# Reading a Binder Interface on Ribosomal N-acetyltransferase YdaF, One Variant at a Time

The target is ribosomal N-acetyltransferase YdaF from unclassified Candidatus Izimaplasma, and the binder is a 66-residue minibinder.

Target sequence: MIQPSLEYLKDLPIKDLGDIVLRPVLYEDYKDIYKYGSDEKVTRTLMWDTFKDLSEAIYSVKNVFLNRPEKGVPSAYAIVFKENSQMIGTCDIFKINWDTLVGEIGYVLNRDYWGRGYMTLTCKALLELGFNYLKLNKINIGHMIGNTGSRRVIEKCGFKYIKNKVHPKSKIEVKEYEMTKEDYQLLK
Starting binder sequence: GRKPTVEEAEAAFDELQEQLRGLDPRNGDRPIAAEIAEEVAQRLRDRGQPRLAAALLRSFYRSLRR

The predicted pose of the binder on its target:
């Protein structure tokens, strides 16, 4: 499949998931992103460095999240808590091979909102985006060893375990999982 | 170092993004892109903005991990 147009990757559908809504990240989200991205308990479960300065969150929105369609992947979704309109996390298909139609999912959630089932809802919404909207053949996801919350989300969504992988420099061990288009159709 | 304003950060990041136009740091252009980022950071240090320079470099290299 040929890579979709910039507009198709940029102008994603808004997804109402009950207590939360998914919408593309906006520049104004940088303050909320800094709030959870400067929390080491959040970033420790992820493979990225904690923000040390507000300007780093500005960079992430301005030069990374908002630039994703230019790089051939869909806009990052902001996860918004409806009750107070707080932006509480991001989720995206951050890497796509358009020759093989294989995508990779990532997400992060503000610690105050863990344990409410929001990541499972979000992950399922990303599967719909990848398989139905983007027509992918396979979606991959991983979690750090010991991240039982992410493991439960991945298992509840119906992913199949593939292998462990050890990052050579950090020695961080990650479990990797996949879901094929065929797997997804059987879960519907 | 002095904490940068939002406007100073925006201007610096706009400059970096413009100089990286057409490059793909994740797919083969990393050495050239890193050189550019280091040059932008050095200009920020020369102008008395070492904190913003550090934040720019941390942000650039963080963006390459995914």
């Amino acid at each position: 499949m040929i890579q979709p147009s910039l507009e198709y990757l940029k102008d994603l559908p808004i997804k109402d998931l009950g207590d939360i809504v998914l919408r593309p990240v906006l520049y104004e989200d940088y303050k909320d992103i800094y709030k959870y991205g400067s929390d080491e308990k959040v970033t420790r479960t992820l493979m990225w460095d904690t923000f040390k300065d507000l300007s780093e969150a500005i960079y992430s929105v301005k030069n990374v999240f908002l630039n994703r369609p230019e790089k051939g992947v869909p806009s990052a979704y902001a996860i918004v808590f409806k009750e107070n309109s707080q932006m509480i996390g991001t989720c995206d298909i951050f890497k796509i091979n358009w020759d093989t139609l294989v995508g990779e999912i990532g997400y992060v959630l503000n610690r105050d909102y863990w344990g409410r089932g929001y990541m499972t809802l979000t992950c399922k919404a990303l599967l719909e985006l990848g398989f139905n909207y983007l027509k992918l053949n396979k979606i991959n996801i991983g979690h750090m060893i010991g991240n039982t919350g992410s493991r439960r989300v991945i298992e509840k969504c119906g992913f199949k375990y593939i292998k462990n992988k050890v990052h050579p420099k950090s020695k961080i061990e990650v479990k990797e999982y996949e879901m094929t288009k065929e797997d997804y159709q059987l879960l519907k | 170092g002095r904490k940068p304003t939002v406007e100073e950060a925006e201007a610096a990041f706009d400059e970096l993004q413009e100089q990286l136009r057409g490059l793909d740091p994740r797919n083969g252009d990393r050495p050239i892109a890193a050189e550019i980022a280091e040059e932008v950071a050095q200009r920020l240090r020369d102008r008395g903005q070492p904190r913003l320079a550090a934040a720019l470099l941390r942000s650039f290299y963080r963006s390459l991990r995914r």

Every structure and every verdict here is computed; nobody has measured binding. Each variant is compared with the reference, meaning the best design so far.

The site on the target is mostly helical. Tyr27 and Tyr30 lie on one side, and a longer helical stretch runs from Leu54 to Lys71. A loop from Trp48 to Asp53 adds aromatic rings and acidic groups, and Phe94 sits on a nearby strand. The starting binder meets this surface with helix 1 (Val6 to Gln17) and helix 3 (Arg51 to Arg62), plus the loop that follows.

1. Does the R62L, R65F variant represent an improvement in binding to the target? No, a large regression is predicted, and the reference stays. In helix 3, the binder's Arg62 sits against the target's Trp48 and Phe51, hydrogen-bonds to the backbone of Asp49 and forms a salt bridge with Glu56. Arg65, in the loop, pairs with Asp49. The variant has no docked arrangement the model trusts. Both substitutions remove a positive charge near acidic residues, a likely cause, though their shares can't be separated.

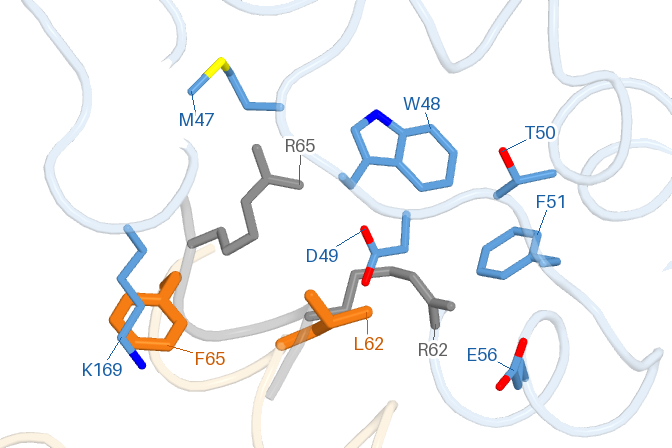
Close-up of R62L and R65F, old side chains gray, new ones orange and target residues blue, including Trp48, Asp49, Phe51 and Glu56. Dashes in these pictures mark polar contacts in a single prediction; the description keeps to bonds found in a majority of the models.

2. Which better describes the V6P variant: a stronger binder than the reference, or a weaker one? A much weaker one, by prediction, so Val6 is kept. This residue, in helix 1, rests against the target's Ile58. With Pro6 the model cannot place the binder with any confidence. Proline is nonpolar too, so a loss of greasy character doesn't account for the fall, and the contacts offer no other explanation.

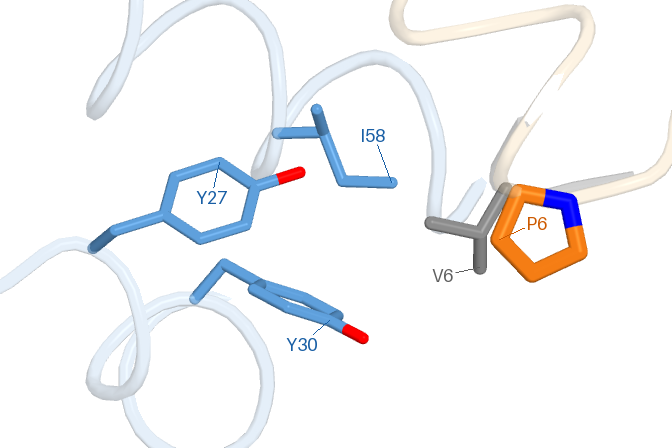
Close-up of V6P, laid onto the earlier design's pose, with the target's Tyr27, Tyr30 and Ile58.

3. Would ordering F13L, R62N give a better binder than the current one? No, a far worse binder is expected, and the reference is unchanged. Phe13 in helix 1 nestles against the target's Ser55, Ile58 and Tyr59, while its backbone hydrogen-bonds to Asn63. Arg62 makes the contacts described in the first variant. Neither new residue has a reliable placement. Leucine lacks the aromatic ring and asparagine lacks the charge; either loss may matter, and the pair doesn't say which.

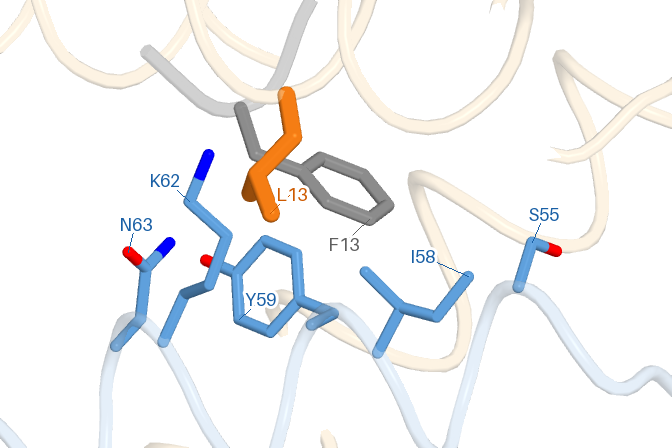
Close-up of F13L, with the target's Ser55, Ile58, Tyr59, Lys62 and Asn63.

4. Would L16Q, F60Y hurt how this binder sticks to the target? Yes, it's predicted to hurt badly, and neither substitution is carried forward. The binder's Leu16 (helix 1) lies against the target's Tyr59, and Phe60 (helix 3) only grazes that same tyrosine. The variant's docking is too uncertain to read. Polar glutamine is probably a poorer partner for the tyrosine ring than leucine, but F60Y could also contribute.

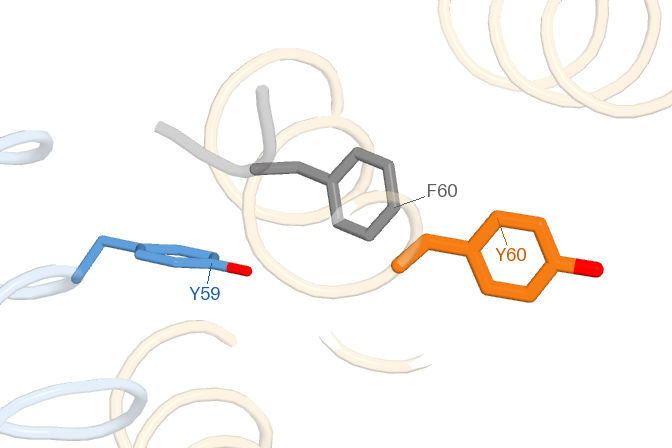
Close-up of F60Y, laid onto the earlier design's pose, with the target's Tyr59.

5. Describe the predicted binding consequence of the V6W variant. Decline, and a steep one; Val6 remains in the reference. Valine's contact with the target's Ile58 is modest, and no trustworthy contact replaces it when tryptophan takes over. Tryptophan is far bulkier, so crowding is possible. Size cannot be the whole story at this position, though, since the smaller proline also fell.

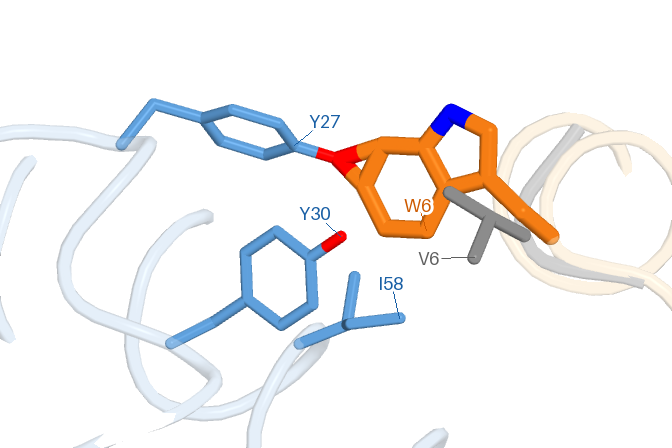
Close-up of V6W, with the target's Tyr27, Tyr30 and Ile58.

6. How does the S59K, R62Y variant fare against the target compared with the reference? It fares far worse, according to the model, and is dropped. Ser59 in helix 3 sits against the target's Tyr59, and Arg62 links to Trp48, Asp49, Phe51 and Glu56. After the substitutions, no dependable interface remains. Tyrosine is aromatic but cannot supply arginine's charge to Glu56, which may be part of the problem; S59K is not separated from it.

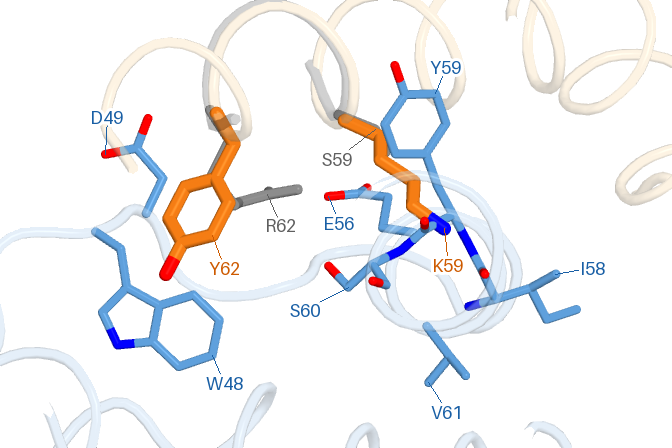
Close-up of R62Y and S59K, laid onto the earlier design's pose, with target residues including Trp48, Asp49, Glu56 and Tyr59.

7. Does the E10R variant represent an improvement in binding to the target? No, the prediction is a large regression, and Glu10 stays. In helix 1, Glu10 hydrogen-bonds to the target's Tyr27 and rests against it. With Arg10, the model finds no convincing way to dock. The target's Lys62 is close by, already paired with the binder's Asp14, so an added positive charge is plausibly unwelcome.

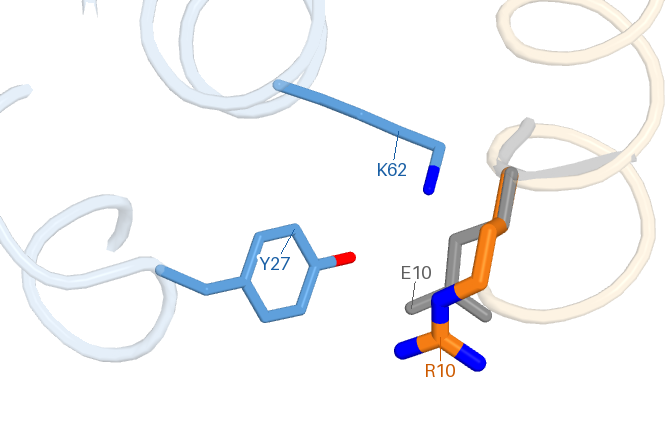
Close-up of E10R, laid onto the earlier design's pose, with the target's Tyr27 and Lys62.

8. Which better describes the K3E, R47K variant: a stronger binder than the reference, or a weaker one? A stronger one, by prediction, and both substitutions enter the new reference. Neither position, one in a loop and the other in helix 2, holds a steady target contact before or after. The changes appear elsewhere: the binder's Arg51 now also lies against the target's Asp53, and Arg58 gains a salt bridge with it. The contacts do not show how the substitutions bring this about, or which one matters.

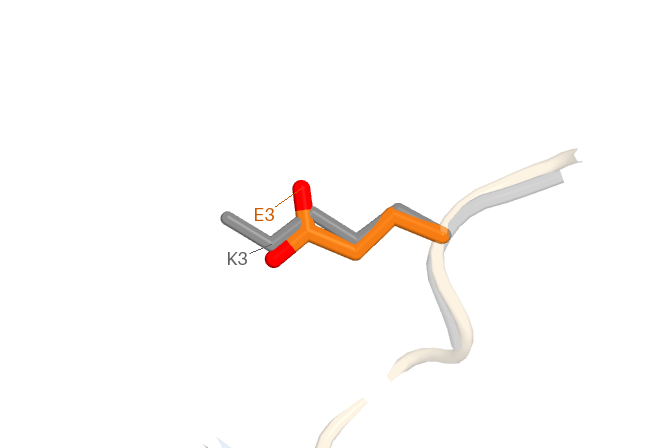
Close-up of K3E, where no target residue is close enough to be drawn.

9. Would ordering R51K, S59W give a better binder than the current one? No, a far worse binder is expected, and the reference holds. Arg51 in helix 3 pairs with the target's Asp53, and Ser59 sits against Tyr59. The variant's pose is not reliable. Lysine keeps the positive charge, so lost charge is not the explanation. Tryptophan is much larger than serine and may crowd the surface, but the two effects are not separated.

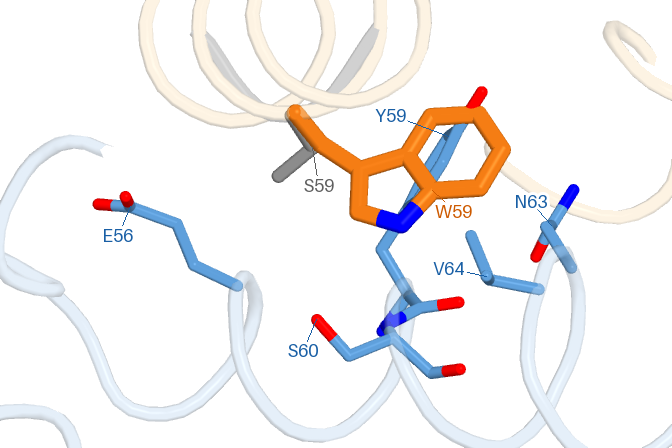
Close-up of S59W, laid onto the earlier design's pose, with target residues including Glu56, Tyr59, Ser60 and Val64.

10. Would E10K, F13L hurt how this binder sticks to the target? Yes, severely, by prediction, and both original residues stay. In the reference, Glu10 contacts the target's Tyr27 and Lys62, while Phe13 fills in against Ser55, Ile58 and Tyr59. Neither replacement settles into a credible position. Lysine would bring like charge toward Lys62, a reasonable suspect, but the loss of the phenylalanine ring is equally open to blame.

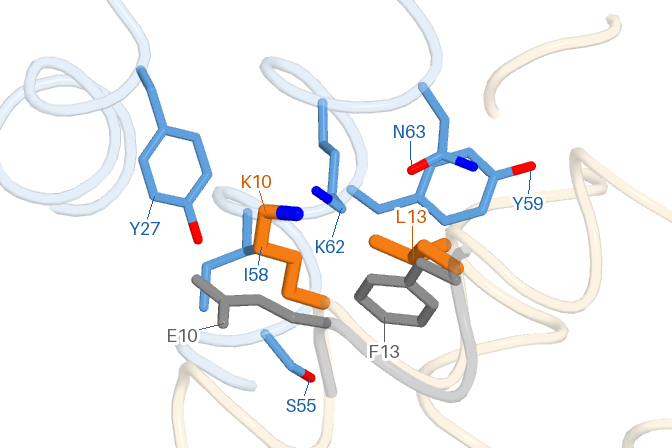
Close-up of F13L and E10K, laid onto the earlier design's pose, with target residues including Tyr27, Ile58, Tyr59 and Lys62.

11. Describe the predicted binding consequence of the A55E variant. Decline, again a large one, so Ala55 is retained. This small helix 3 residue sits directly against the target's Glu56. Once it becomes glutamate, the model loses confidence in the whole docked arrangement. Placing one negative charge against another is the likely reason, and here a single substitution carries the entire result.

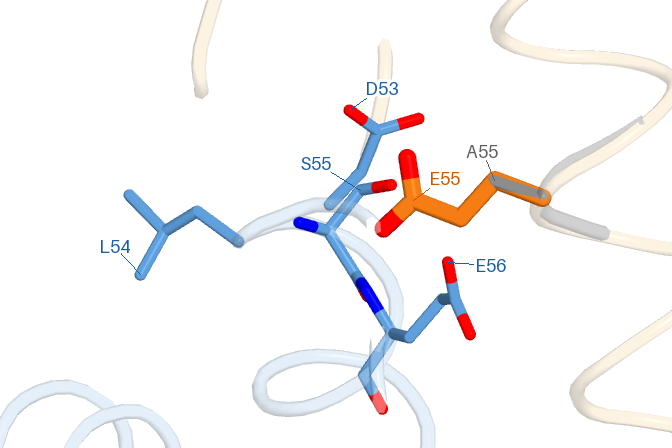
Close-up of A55E, laid onto the earlier design's pose, with the target's Asp53, Leu54, Ser55 and Glu56.

12. How does the E10Y, R58F variant fare against the target compared with the reference? It fares far worse in the model, and the reference is unchanged. Glu10 touches the target's Tyr27 and Lys62; Arg58 in helix 3 lies against Lys52 and forms salt bridges with Asp53 and Glu56. No contact in the variant can be trusted. Phenylalanine cannot replace those salt bridges, which may explain the fall, though E10Y is not cleared.

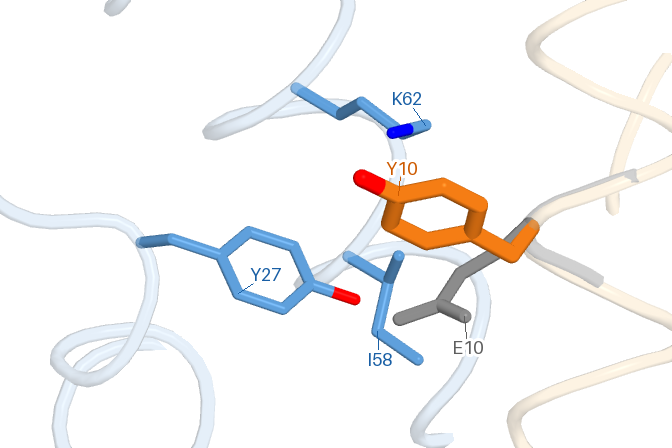
Close-up of E10Y, laid onto the earlier design's pose, with the target's Tyr27, Ile58 and Lys62.

13. Does the F60M variant represent an improvement in binding to the target? No, a regression is predicted, plain rather than drastic, and Phe60 stays. The docked pose survives this time. Met60 even sits more fully against the target's Tyr59, which Phe60 only skims. The added contact does not bring a better prediction, and the contacts don't explain why.

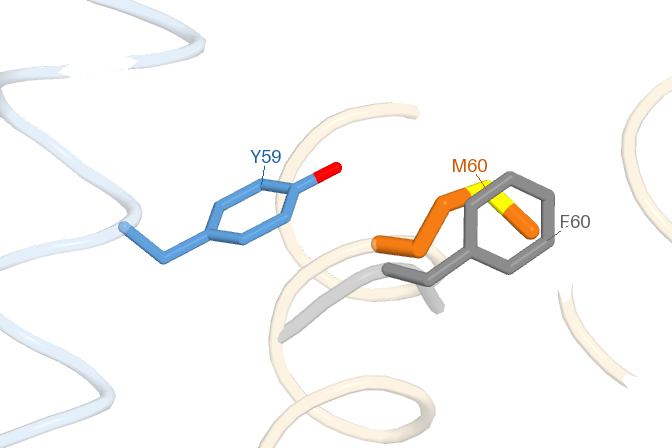
Close-up of F60M, with the target's Tyr59.

14. Which better describes the R62M, R66Q variant: a stronger binder than the reference, or a weaker one? A weaker one, by prediction, though not drastically; it is not adopted. Met62 still covers the target's Trp48 and Phe51 and touches Asp49, but arginine's backbone hydrogen bond and its salt bridge with Glu56 are gone. In the loop, Gln66 gives up Arg66's salt bridge with Asp92 and its contact with Phe94, leaving only marginal contacts. Lost charge pairing probably contributes, from one position or both.

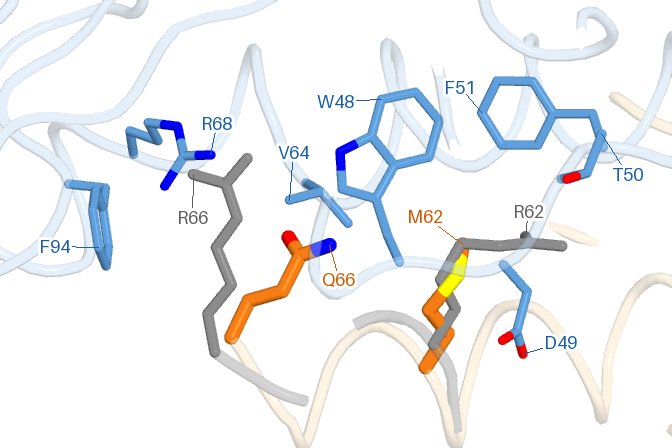
Close-up of R62M and R66Q, with target residues including Trp48, Asp49, Phe51, Arg68 and Phe94.

15. Would ordering R51E, F60V give a better binder than the current one? No, a far worse binder is expected, and both original residues remain. Arg51 forms a salt bridge with the target's Asp53, while Phe60 has only a light brush with Tyr59. The model cannot settle the variant at the site. Glutamate would set negative against negative at Asp53, a likely source of trouble, but F60V came along with it.

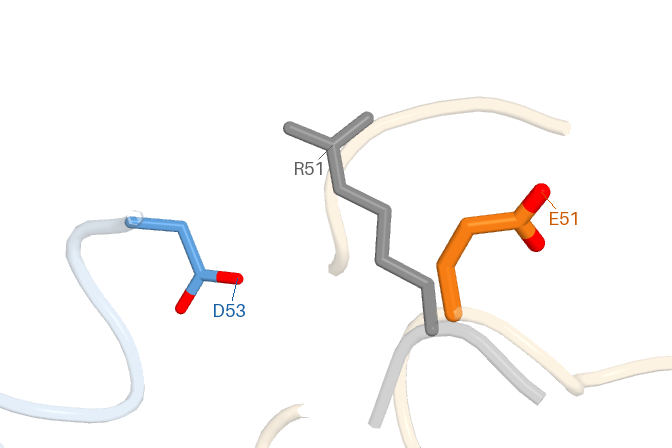
Close-up of R51E, with the target's Asp53.

16. Would V6P, E10Y hurt how this binder sticks to the target? No, it's predicted to help, and both substitutions join the reference. Pro6 makes only light contact with the target's Tyr30 and Ile58. Tyr10 loses glutamate's hydrogen bond to Tyr27 but still rests against Tyr27 and Lys62, where an aromatic side chain may suit the surface. Nearby, the binder's Ala9 reaches Ser55, Asp14 settles against Lys62, and Gln17 trades its hydrogen bond with Asn63 for one with Lys62. Since V6P alone fell in the starting design, the credit can't be divided.

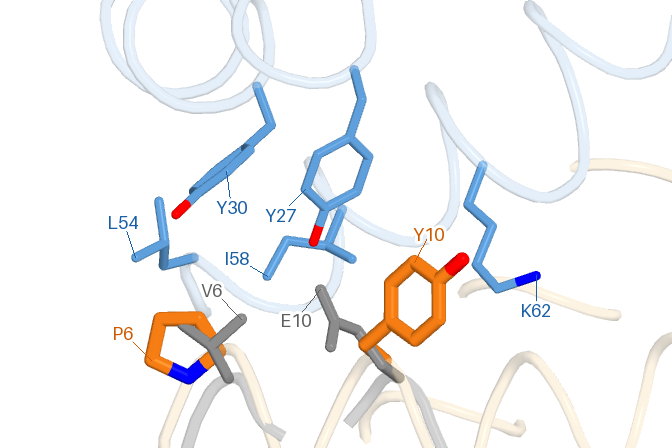
Close-up of E10Y and V6P, with target residues including Tyr27, Tyr30, Ile58 and Lys62.

17. Describe the predicted binding consequence of the S63W variant. Improvement, and Trp63 enters the reference. Ser63 in helix 3 merely skirts the target's Tyr59 and Val64; Trp63 lies against Trp48, Tyr59, Ser60, Val64 and Phe65. Its large aromatic surface probably suits this mostly nonpolar patch. Arg26 and Arg62 also gain hydrogen bonds to the target's backbone at Phe94 and Thr50, and Arg66's own backbone bonds to Arg68. The salt bridge from Arg65 to Asp49 is lost, yet the prediction still rises.

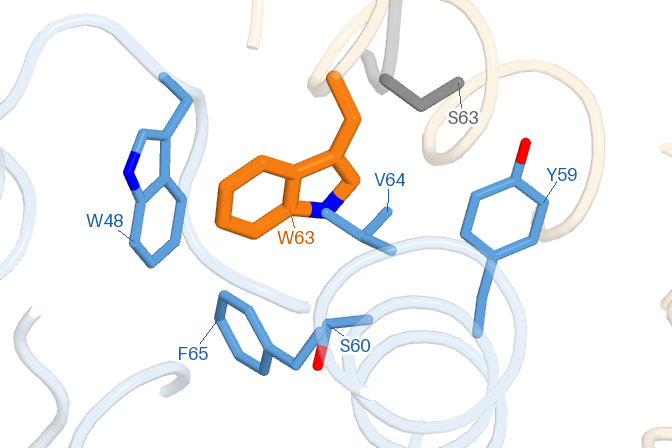
Close-up of S63W, with the target's Trp48, Tyr59, Ser60, Val64 and Phe65.

18. How does the R51E variant fare against the target compared with the reference? It fares far worse, by prediction, and Arg51 stays. The arginine's salt bridge with the target's Asp53 has no dependable successor. With no second substitution involved, the reversed charge facing Asp53 is the probable cause.

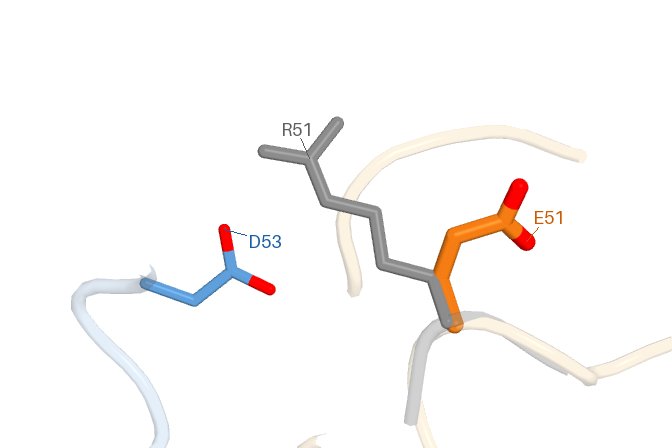
Close-up of R51E, laid onto the earlier design's pose, with the target's Asp53.

The best design overall is therefore the one carrying K3E, R47K, V6P, E10Y and S63W. It is predicted to be far better than the starting binder, with a confidently modelled interface.

Final binder sequence: GREPTPEEAYAAFDELQEQLRGLDPRNGDRPIAAEIAEEVAQRLRDKGQPRLAAALLRSFYRWLRR

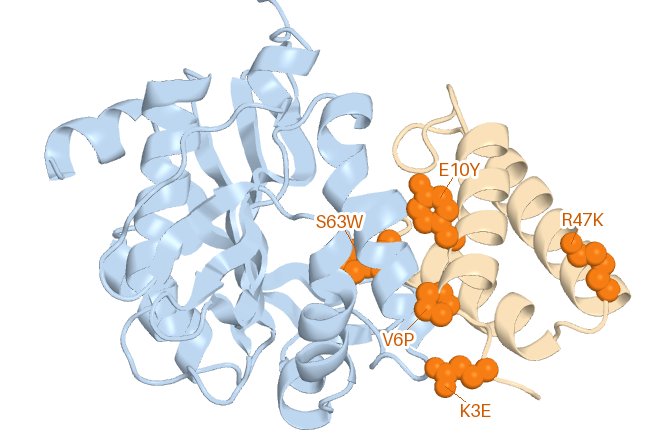
The whole final complex, target pale blue and binder pale orange, with the side chains that differ from the start as orange spheres.

What does this target want from a binder? The predictions favor a large aromatic side chain at position 63, over the target's Trp48, Tyr59, Val64 and Phe65; that gain comes from a single substitution. They also favor arginine at 51, facing Asp53, where glutamate fails even alone, and a small, uncharged residue at 55, beside Glu56.

Other lessons carry more doubt. Arg58 and Arg62 answer the acidic Asp53 and Glu56, and every replacement tried there fell, but always with a partner. The same caution applies to Phe13 and Leu16, the nonpolar contacts around Tyr59, and to Ser59, where both larger residues fell in company. At 60, methionine alone lowers the prediction, so phenylalanine is the safer choice.

At position 10, avoid positive charge near Lys62: arginine fails alone, and lysine fails beside F13L. Tyrosine is accepted there together with Pro6, but not with Phe58. Proline at 6 depends on its surroundings, so test it in combination. Above all, keep acidic side chains away from Asp53 and Glu56, and don't assume that an extra contact means a better binder.